# Single-residue swaps in a nanobody against a Halosimplex protein

The starting design was a 120-residue nanobody (VHH) modelled against a halobacterial output domain-containing protein from Halosimplex, of which the sequence below may be one domain.

Target: MSTTTPGHSDDSQPPSESVVSSVAAHKGVDQVALPPLYEALDPDALDALFSTPDGTGGRVTFDYAGCTVECASDGSVDVRDAAV

Starting design: EVQLVESGGGLVQPGGSLTLSCAASGSTSIIKASAWYRQAPGKKRELVAGIFRRGIPAYMDSVKGRFTISRDNAKNSVYLQMNSLRAEDTAVYYCAAFVPLAPGVNRMYWGQGTLVTVSS

In silico complex, binder last:
Amino acid sequence: MSTTTPGHSDDSQPPSESVVSSVAAHKGVDQVALPPLYEALDPDALDALFSTPDGTGGRVTFDYAGCTVECASDGSVDVRDAAV
Amino acid sequence: EVQLVESGGGLVQPGGSLTLSCAASGSTSIIKASAWYRQAPGKKRELVAGIFRRGIPAYMDSVKGRFTISRDNAKNSVYLQMNSLRAEDTAVYYCAAFVPLAPGVNRMYWGQGTLVTVSS
Repeated sequence: MSTTTPGHSDDSQPPSESVVSSVAAHKGVDQVALPPLYEALDPDALDALFSTPDGTGGRVTFDYAGCTVECASDGSVDVRDAAV
Repeated sequence: EVQLVESGGGLVQPGGSLTLSCAASGSTSIIKASAWYRQAPGKKRELVAGIFRRGIPAYMDSVKGRFTISRDNAKNSVYLQMNSLRAEDTAVYYCAAFVPLAPGVNRMYWGQGTLVTVSS
């Protein structure tokens, strides 16, 4: 099976797009069914903080679309349903 | 234009604490996120902590639980409380502010840096 997973990004996909793709995949919906990411966290700021100036950064955890999302600067995104 | 001034760096023993401050001046209402980065000699600059407009914090794994980022909007200031300091935390710490100027046009403003040395 030859599929590209959301969040398996190469160097061209910004963190904000990886978040939306990963949450859509987790919930089994199209991205257009999700609320806008900016309601949870500014996507341009996320992309800038993790991309500058010379590479490695950290990790942010936030709530989005009923999920707990953890986004790392290396492009990895973990999505879980909100805890009980 | 935004200007950032860091303060609070210095020499501290392992296990000690410091509070770094970053005072912003100029067009501060346009800042969308603030952050602390650090760079040790011979290493890449790395994000230490960030704080987004709605108060959501970000941390690198090695500092989570030891460092706390906070913001005081009335003083246009961002703080980094550093506890349980270790030799590995020795670096120049830079304050940064993210300003989206227009669609697809963004600017990161940087302070001059403040040195933190953790040494016995």

All structures and binding outcomes were computed rather than measured. Numbering is sequential along each chain rather than by an antibody scheme.

The nanobody sat across a target helix and a nearby strand. Its Ala33 and Ala35 (CDR1), Phe52 (CDR2) and Met108 (CDR3) converged on target Leu49 in the helix, while framework Leu47 met target Phe50. Along the strand, binder Ala58 rested on target Val60, and target Arg59 formed a backbone hydrogen bond with binder Tyr59 and a salt bridge with binder Asp61.

Each mutant carried one swap in the binder and was compared with the reference, the best design up to that point.

## Ala58 to Lys

Swapping Ala58 to Lys in CDR2 was computed to be strongly unfavorable. Alanine had lain against target Val60, whereas the mutant could not be placed reliably on the target. A long, charged side chain probably did not fit this close, nonpolar contact.

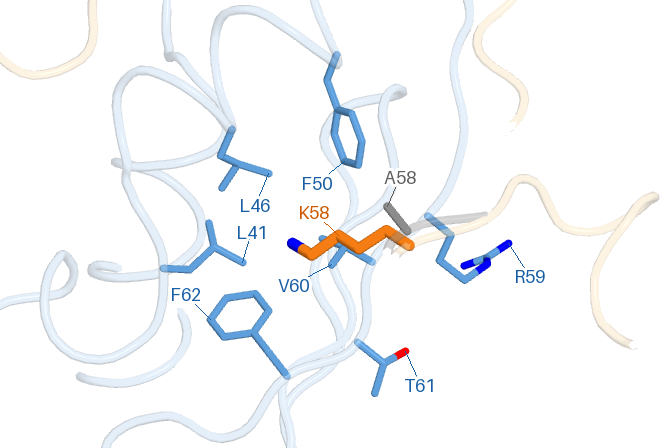
Ala58 to Lys overlaid on the reference pose, with the old side chain gray, the new one orange and target residues, including Phe50 and Val60, blue. These views use one predicted model apiece and draw its polar contacts as dashes; the discussion ignores those that don't recur across predictions.

## Ser34 to Asn

Predicted binding was essentially unchanged by Ser34 to Asn in CDR1, and serine was retained. Both residues only grazed target Leu49, which suggested that the larger amide had little to interact with.

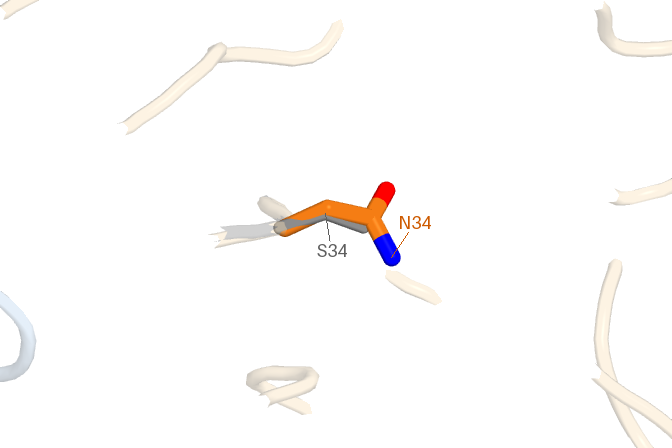
Ser34 to Asn, with no target residue near enough to show.

## Gly50 to Met

Gly50 to Met in CDR2 was strongly disfavored by the calculation. Glycine had made only marginal contact with target Leu49, and the mutant yielded no dependable binding geometry. A glycine with little contact may still have no room for a side chain.

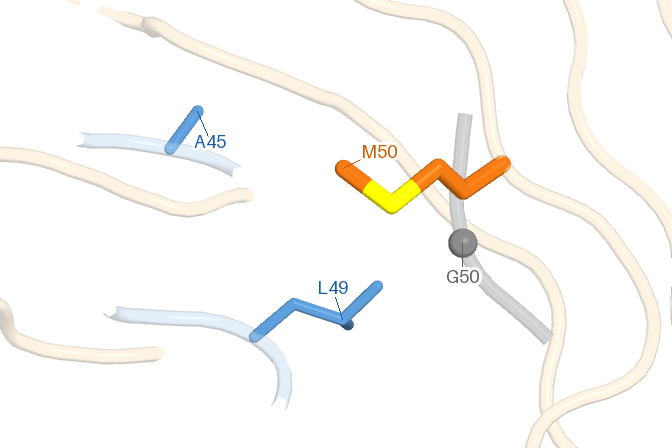
Gly50 to Met beside target Ala45 and Leu49.

## Lys32 to Thr

Lys32 to Thr in CDR1 was computed to be about neutral and was not kept. Lysine had scarcely reached target Asp42, while threonine sat against it and formed a hydrogen bond. That bond may have done no more than replace interactions with water.

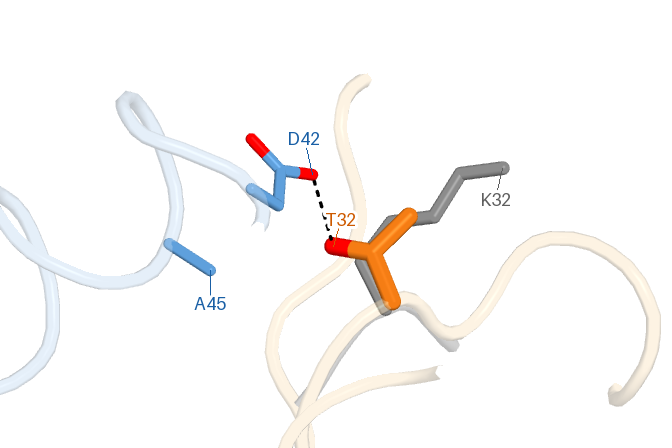
Lys32 to Thr with target Asp42 and Ala45.

## Phe52 to Leu

With Phe52 to Leu in CDR2, the nanobody was predicted to bind more weakly. The ring had spanned target Leu41, Ala45, Leu46 and Leu49, and leucine no longer reached Leu49. Binder Met108 also lost that residue, and binder Phe98 lost target Asp44. The smaller side chain apparently covered this hydrophobic patch less well.

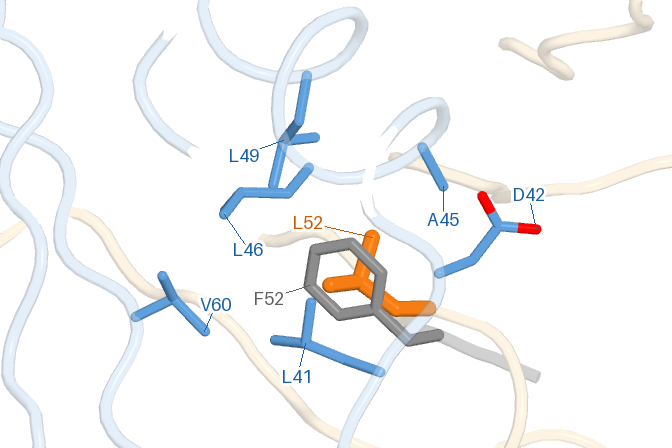
Phe52 to Leu among target Leu41, Ala45, Leu46 and Leu49.

## Pro57 to Leu

Pro57 to Leu in CDR2 improved predicted binding, and this mutant became the reference. Proline had brushed target Val60; leucine also approached target Arg59 and Thr61, but all of these contacts were faint. They did not clearly explain the gain, although removing proline's backbone constraint may have helped CDR2 settle along the strand.

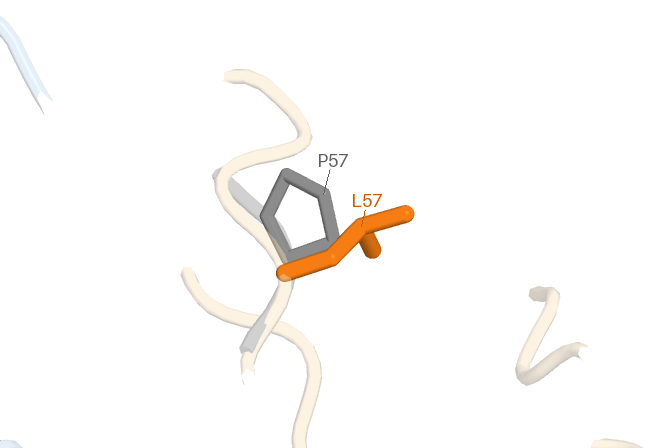
Pro57 to Leu, with no target residue within drawing distance.

## Ala58 to His

Ala58 to His sharply reduced predicted binding. In the Leu57 reference, the alanine methyl group was tucked against target Phe50 and Val60. No reliable complex emerged with histidine, consistent with a site too tight for its ring, as it had seemed for lysine.

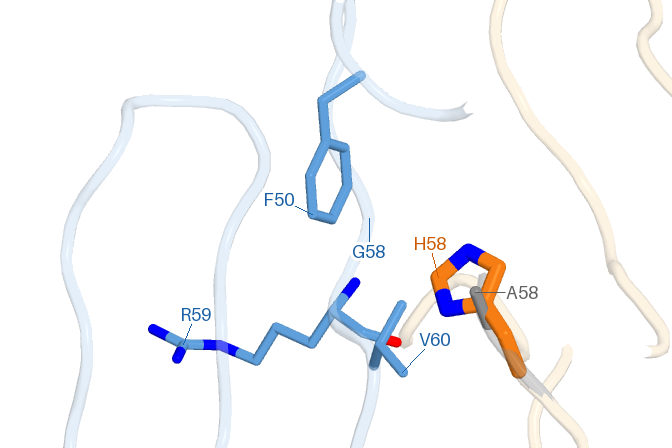
Ala58 to His near target Phe50, Gly58, Arg59 and Val60.

## Ser34 to Phe

The calculation neither favored nor disfavored Ser34 to Phe, so the reference stood. Like serine and asparagine, phenylalanine only skimmed target Leu49. Tolerance of such different residues suggested that this side chain lay largely outside the interface.

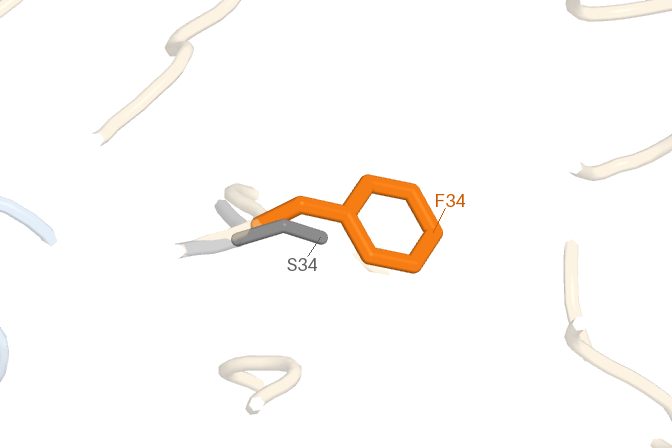
Ser34 to Phe, with no target residue close enough to appear.

## Phe52 to Ile

Phe52 to Ile was computed to be unfavorable. Isoleucine held target Ala45, Leu46 and Leu49 but gave up Leu41. Binder Ala35, Ala58 and Met108 also lost contact with target Leu49, Phe50 and Ala48, respectively. Leucine and isoleucine each left part of the patch uncovered, so the ring's breadth appeared to matter as well as its hydrophobicity.

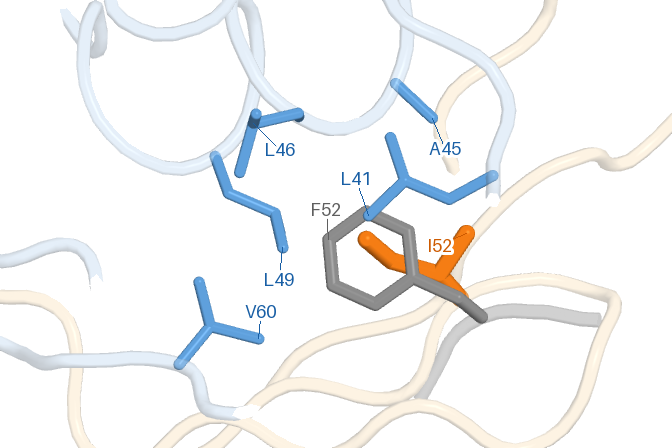
Phe52 to Ile with target Leu41, Ala45, Leu46 and Leu49.

## Phe98 to Thr

Phe98 to Thr in CDR3 left predicted binding about the same and was not adopted. Phenylalanine had covered target Asp44, Ala45 and Ala48, whereas threonine met Ala48 and Leu49. Binder Lys32 gained a salt bridge to target Asp42 and binder Asn106 a hydrogen bond to the target Asp44 backbone, while binder Tyr37 lost its packing against target Thr52. These gains and losses may have cancelled.

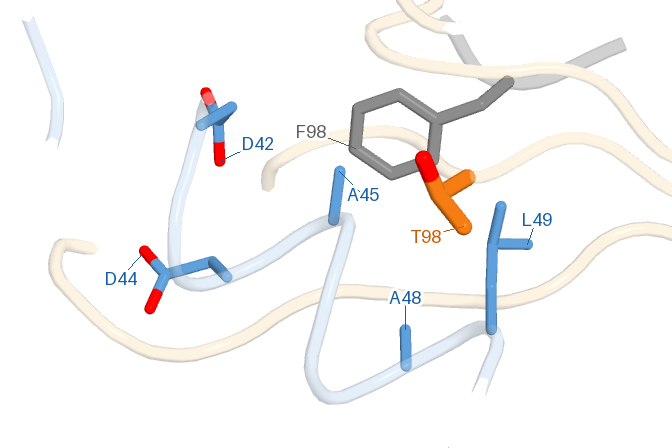
Phe98 to Thr alongside target Asp44, Ala45, Ala48 and Leu49.

## Ala58 to Asp

The Ala58 to Asp mutant was predicted to bind far more weakly. Alanine's fit against target Phe50 and Val60 gave way to an uncertain placement of the nanobody. Burying a carboxylate there would be costly, but the similar results with lysine and histidine pointed to size as the shared problem.

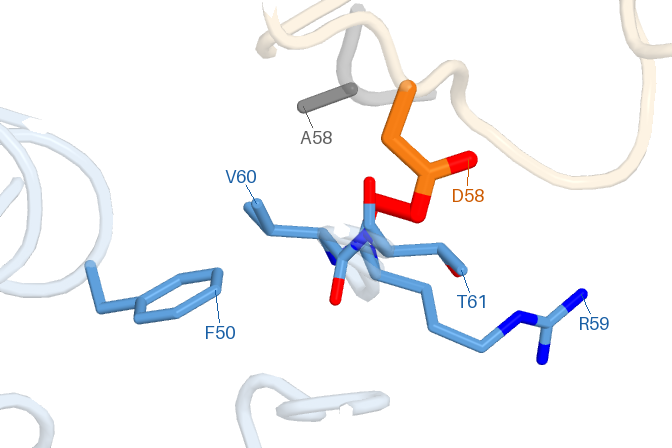
Ala58 to Asp near target Phe50, Arg59, Val60 and Thr61.

## Leu57 to Trp

Leu57 to Trp was computed to be highly unfavorable. Both side chains had only glancing contact with target Arg59, Val60 and Thr61. Elsewhere, binder Lys32 came against target Asp42, and binder Tyr37 no longer rested on target Thr52. These small shifts did not account for so large a penalty.

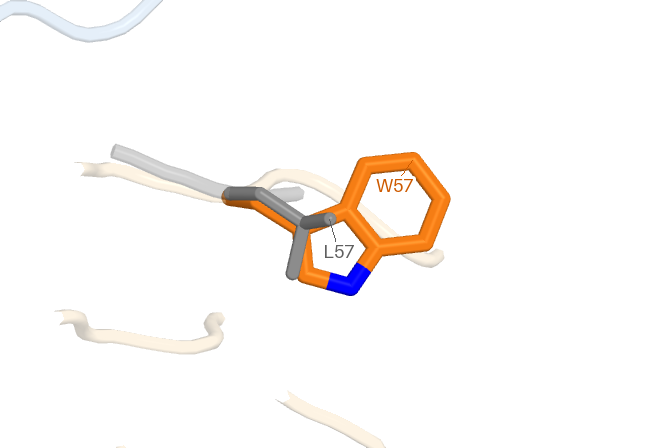
Leu57 to Trp, with no target residue near enough to draw.

## Met108 to Val

Predicted binding was reduced by Met108 to Val in CDR3. Methionine had reached target Ala48 and Leu49, while the shorter, branched valine merely brushed target Thr52. Among the surrounding changes, binder Leu47 and Phe98 picked up target Leu49, but binder Ala35 lost it and binder Ala58 lost target Phe50. The rearrangement apparently did not make up for methionine's nonpolar reach.

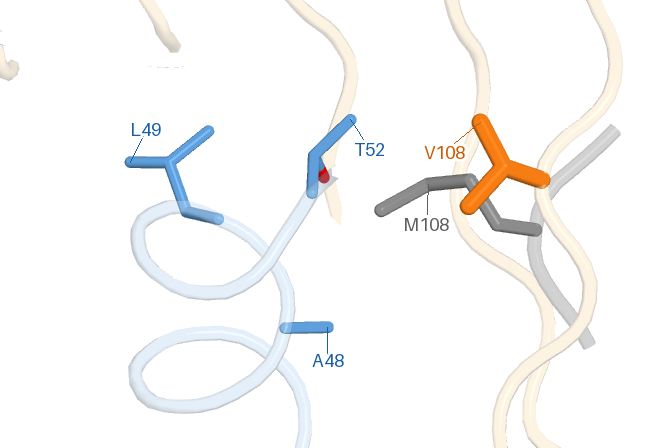
Met108 to Val with target Ala48, Leu49 and Thr52.

## Lys32 to Glu

Lys32 to Glu was favored by the calculation and joined Leu57 in the reference. Glutamate lay against target Asp42, which lysine had hardly contacted. This brought two negative charges together, normally a cost, and threonine had met the same residue without benefit. The contacts therefore left the improvement unexplained.

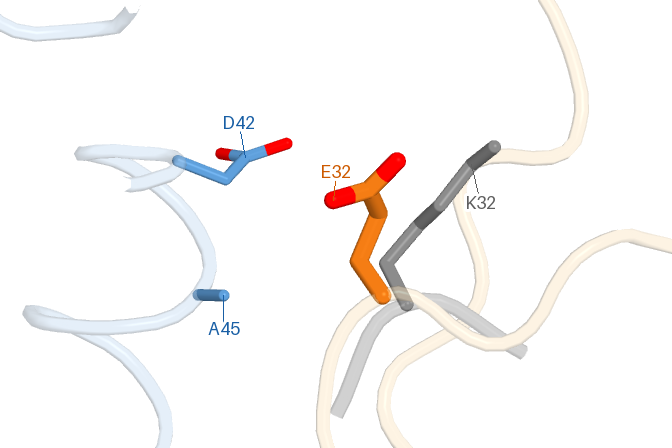
Lys32 to Glu beside target Asp42 and Ala45.

## Ala35 to Glu

Ala35 to Glu in CDR1 greatly reduced predicted binding. Glutamate kept alanine's contact with target Leu49, and binder Leu47 gained one, but binder Ala33 lost that leucine and binder Met108 lost target Ala48. A larger, charged group was probably hard to accommodate in the hydrophobic center of the interface.

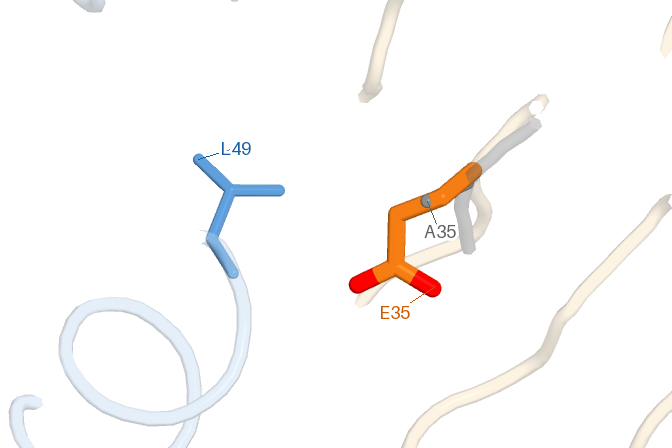
Ala35 to Glu next to target Leu49.

## Gly50 to Tyr

The calculation strongly disfavored Gly50 to Tyr. Glycine had sat just within reach of target Leu49, and no trustworthy arrangement was found with tyrosine. Flexible methionine and aromatic tyrosine thus behaved alike, suggesting that bulk here disturbed either the interface or the nanobody's own packing.

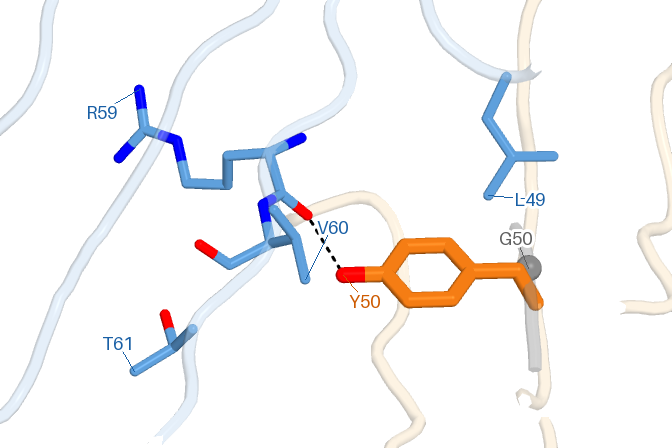
Gly50 to Tyr with target Leu49, Arg59, Val60 and Thr61.

## Phe52 to Leu with Glu32 and Leu57

In the updated reference, Phe52 to Leu was again computed to be unfavorable. Of the target patch formed by Leu41, Ala45, Leu46 and Leu49, leucine retained only Leu41. Binder Ala33 and Ala35 also separated from target Leu49, supporting the inference that the ring helped seat its neighbors on the helix.

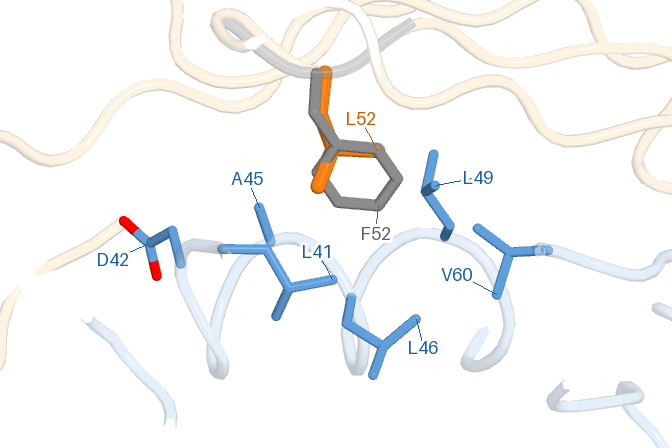
Phe52 to Leu shown with target Leu41, Ala45, Leu46 and Leu49.

## Ile56 to Pro

The Ile56 to Pro mutant was predicted to bind more tightly and became the reference. At this CDR2 position, proline preserved isoleucine's contacts with target Leu41 and Phe62. Binder Arg54 gained a hydrogen bond to the backbone of target Tyr38, while binder Lys44 lost contact with target Asp54. Proline may have held the loop in a useful shape while still supplying a nonpolar surface.

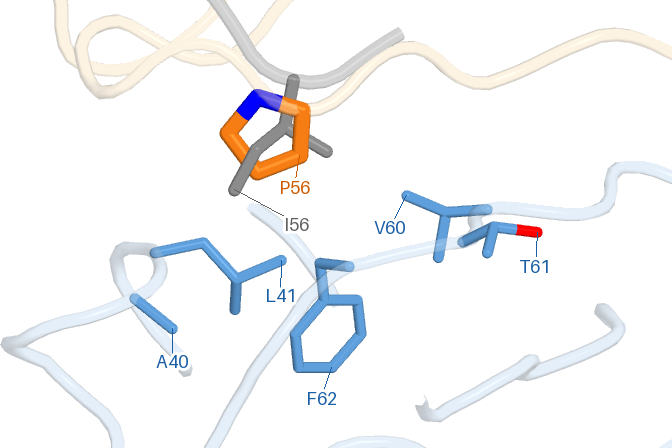
Ile56 to Pro near target Ala40, Leu41, Val60 and Phe62.

## Met108 to Gln

Met108 to Gln was disfavored by the calculation. Methionine had rested on target Ala48, whereas glutamine only grazed target Ala48 and Ser51. Binder Ala33 and Ala35 lost target Leu49, although binder Leu47 and Phe98 gained it. Glutamine is similar in length but polar, so this result and that for valine suggested a need for both reach and hydrophobicity.

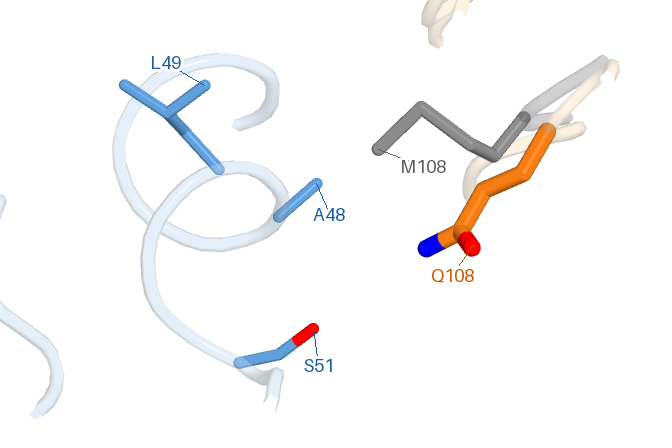
Met108 to Gln with target Ala48, Leu49 and Ser51.

## The final design

The best design carried Lys32 to Glu, Ile56 to Pro and Pro57 to Leu. Its interface was modelled with confidence, and its predicted binding was greatly improved over the start.

Final design: EVQLVESGGGLVQPGGSLTLSCAASGSTSIIEASAWYRQAPGKKRELVAGIFRRGPLAYMDSVKGRFTISRDNAKNSVYLQMNSLRAEDTAVYYCAAFVPLAPGVNRMYWGQGTLVTVSS

In this model, binder Glu32 and Arg53 formed hydrogen bonds with target Tyr38, and binder Arg54 bonded to its backbone. Glu32 remained close to target Asp42.

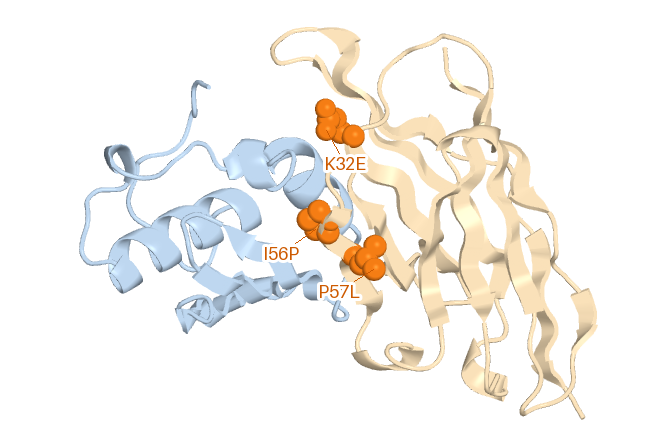
The final complex, with the target pale blue, the binder pale orange and the side chains that differ from the start as orange spheres.

## What the predictions favored against this target

The predictions favored a close, nonpolar fit over target Leu41, Ala45, Leu46, Ala48 and Leu49. On the binder, that meant a broad aromatic ring at position 52, a small alanine at 35 and a long hydrophobic side chain at 108. Along the target strand, they favored alanine at binder position 58, proline at 56 and leucine at 57, with the backbone hydrogen bond and salt bridge to target Arg59 retained. Glutamate was preferred at binder position 32 despite the nearby negative charge, while positions 34 and 98 tolerated the swaps tried.

Smaller aliphatic residues at binder position 52 and short or polar ones at 108 reduced predicted binding. The changes most clearly to be avoided were added bulk at Gly50 or Ala58, glutamate at 35 and tryptophan at 57.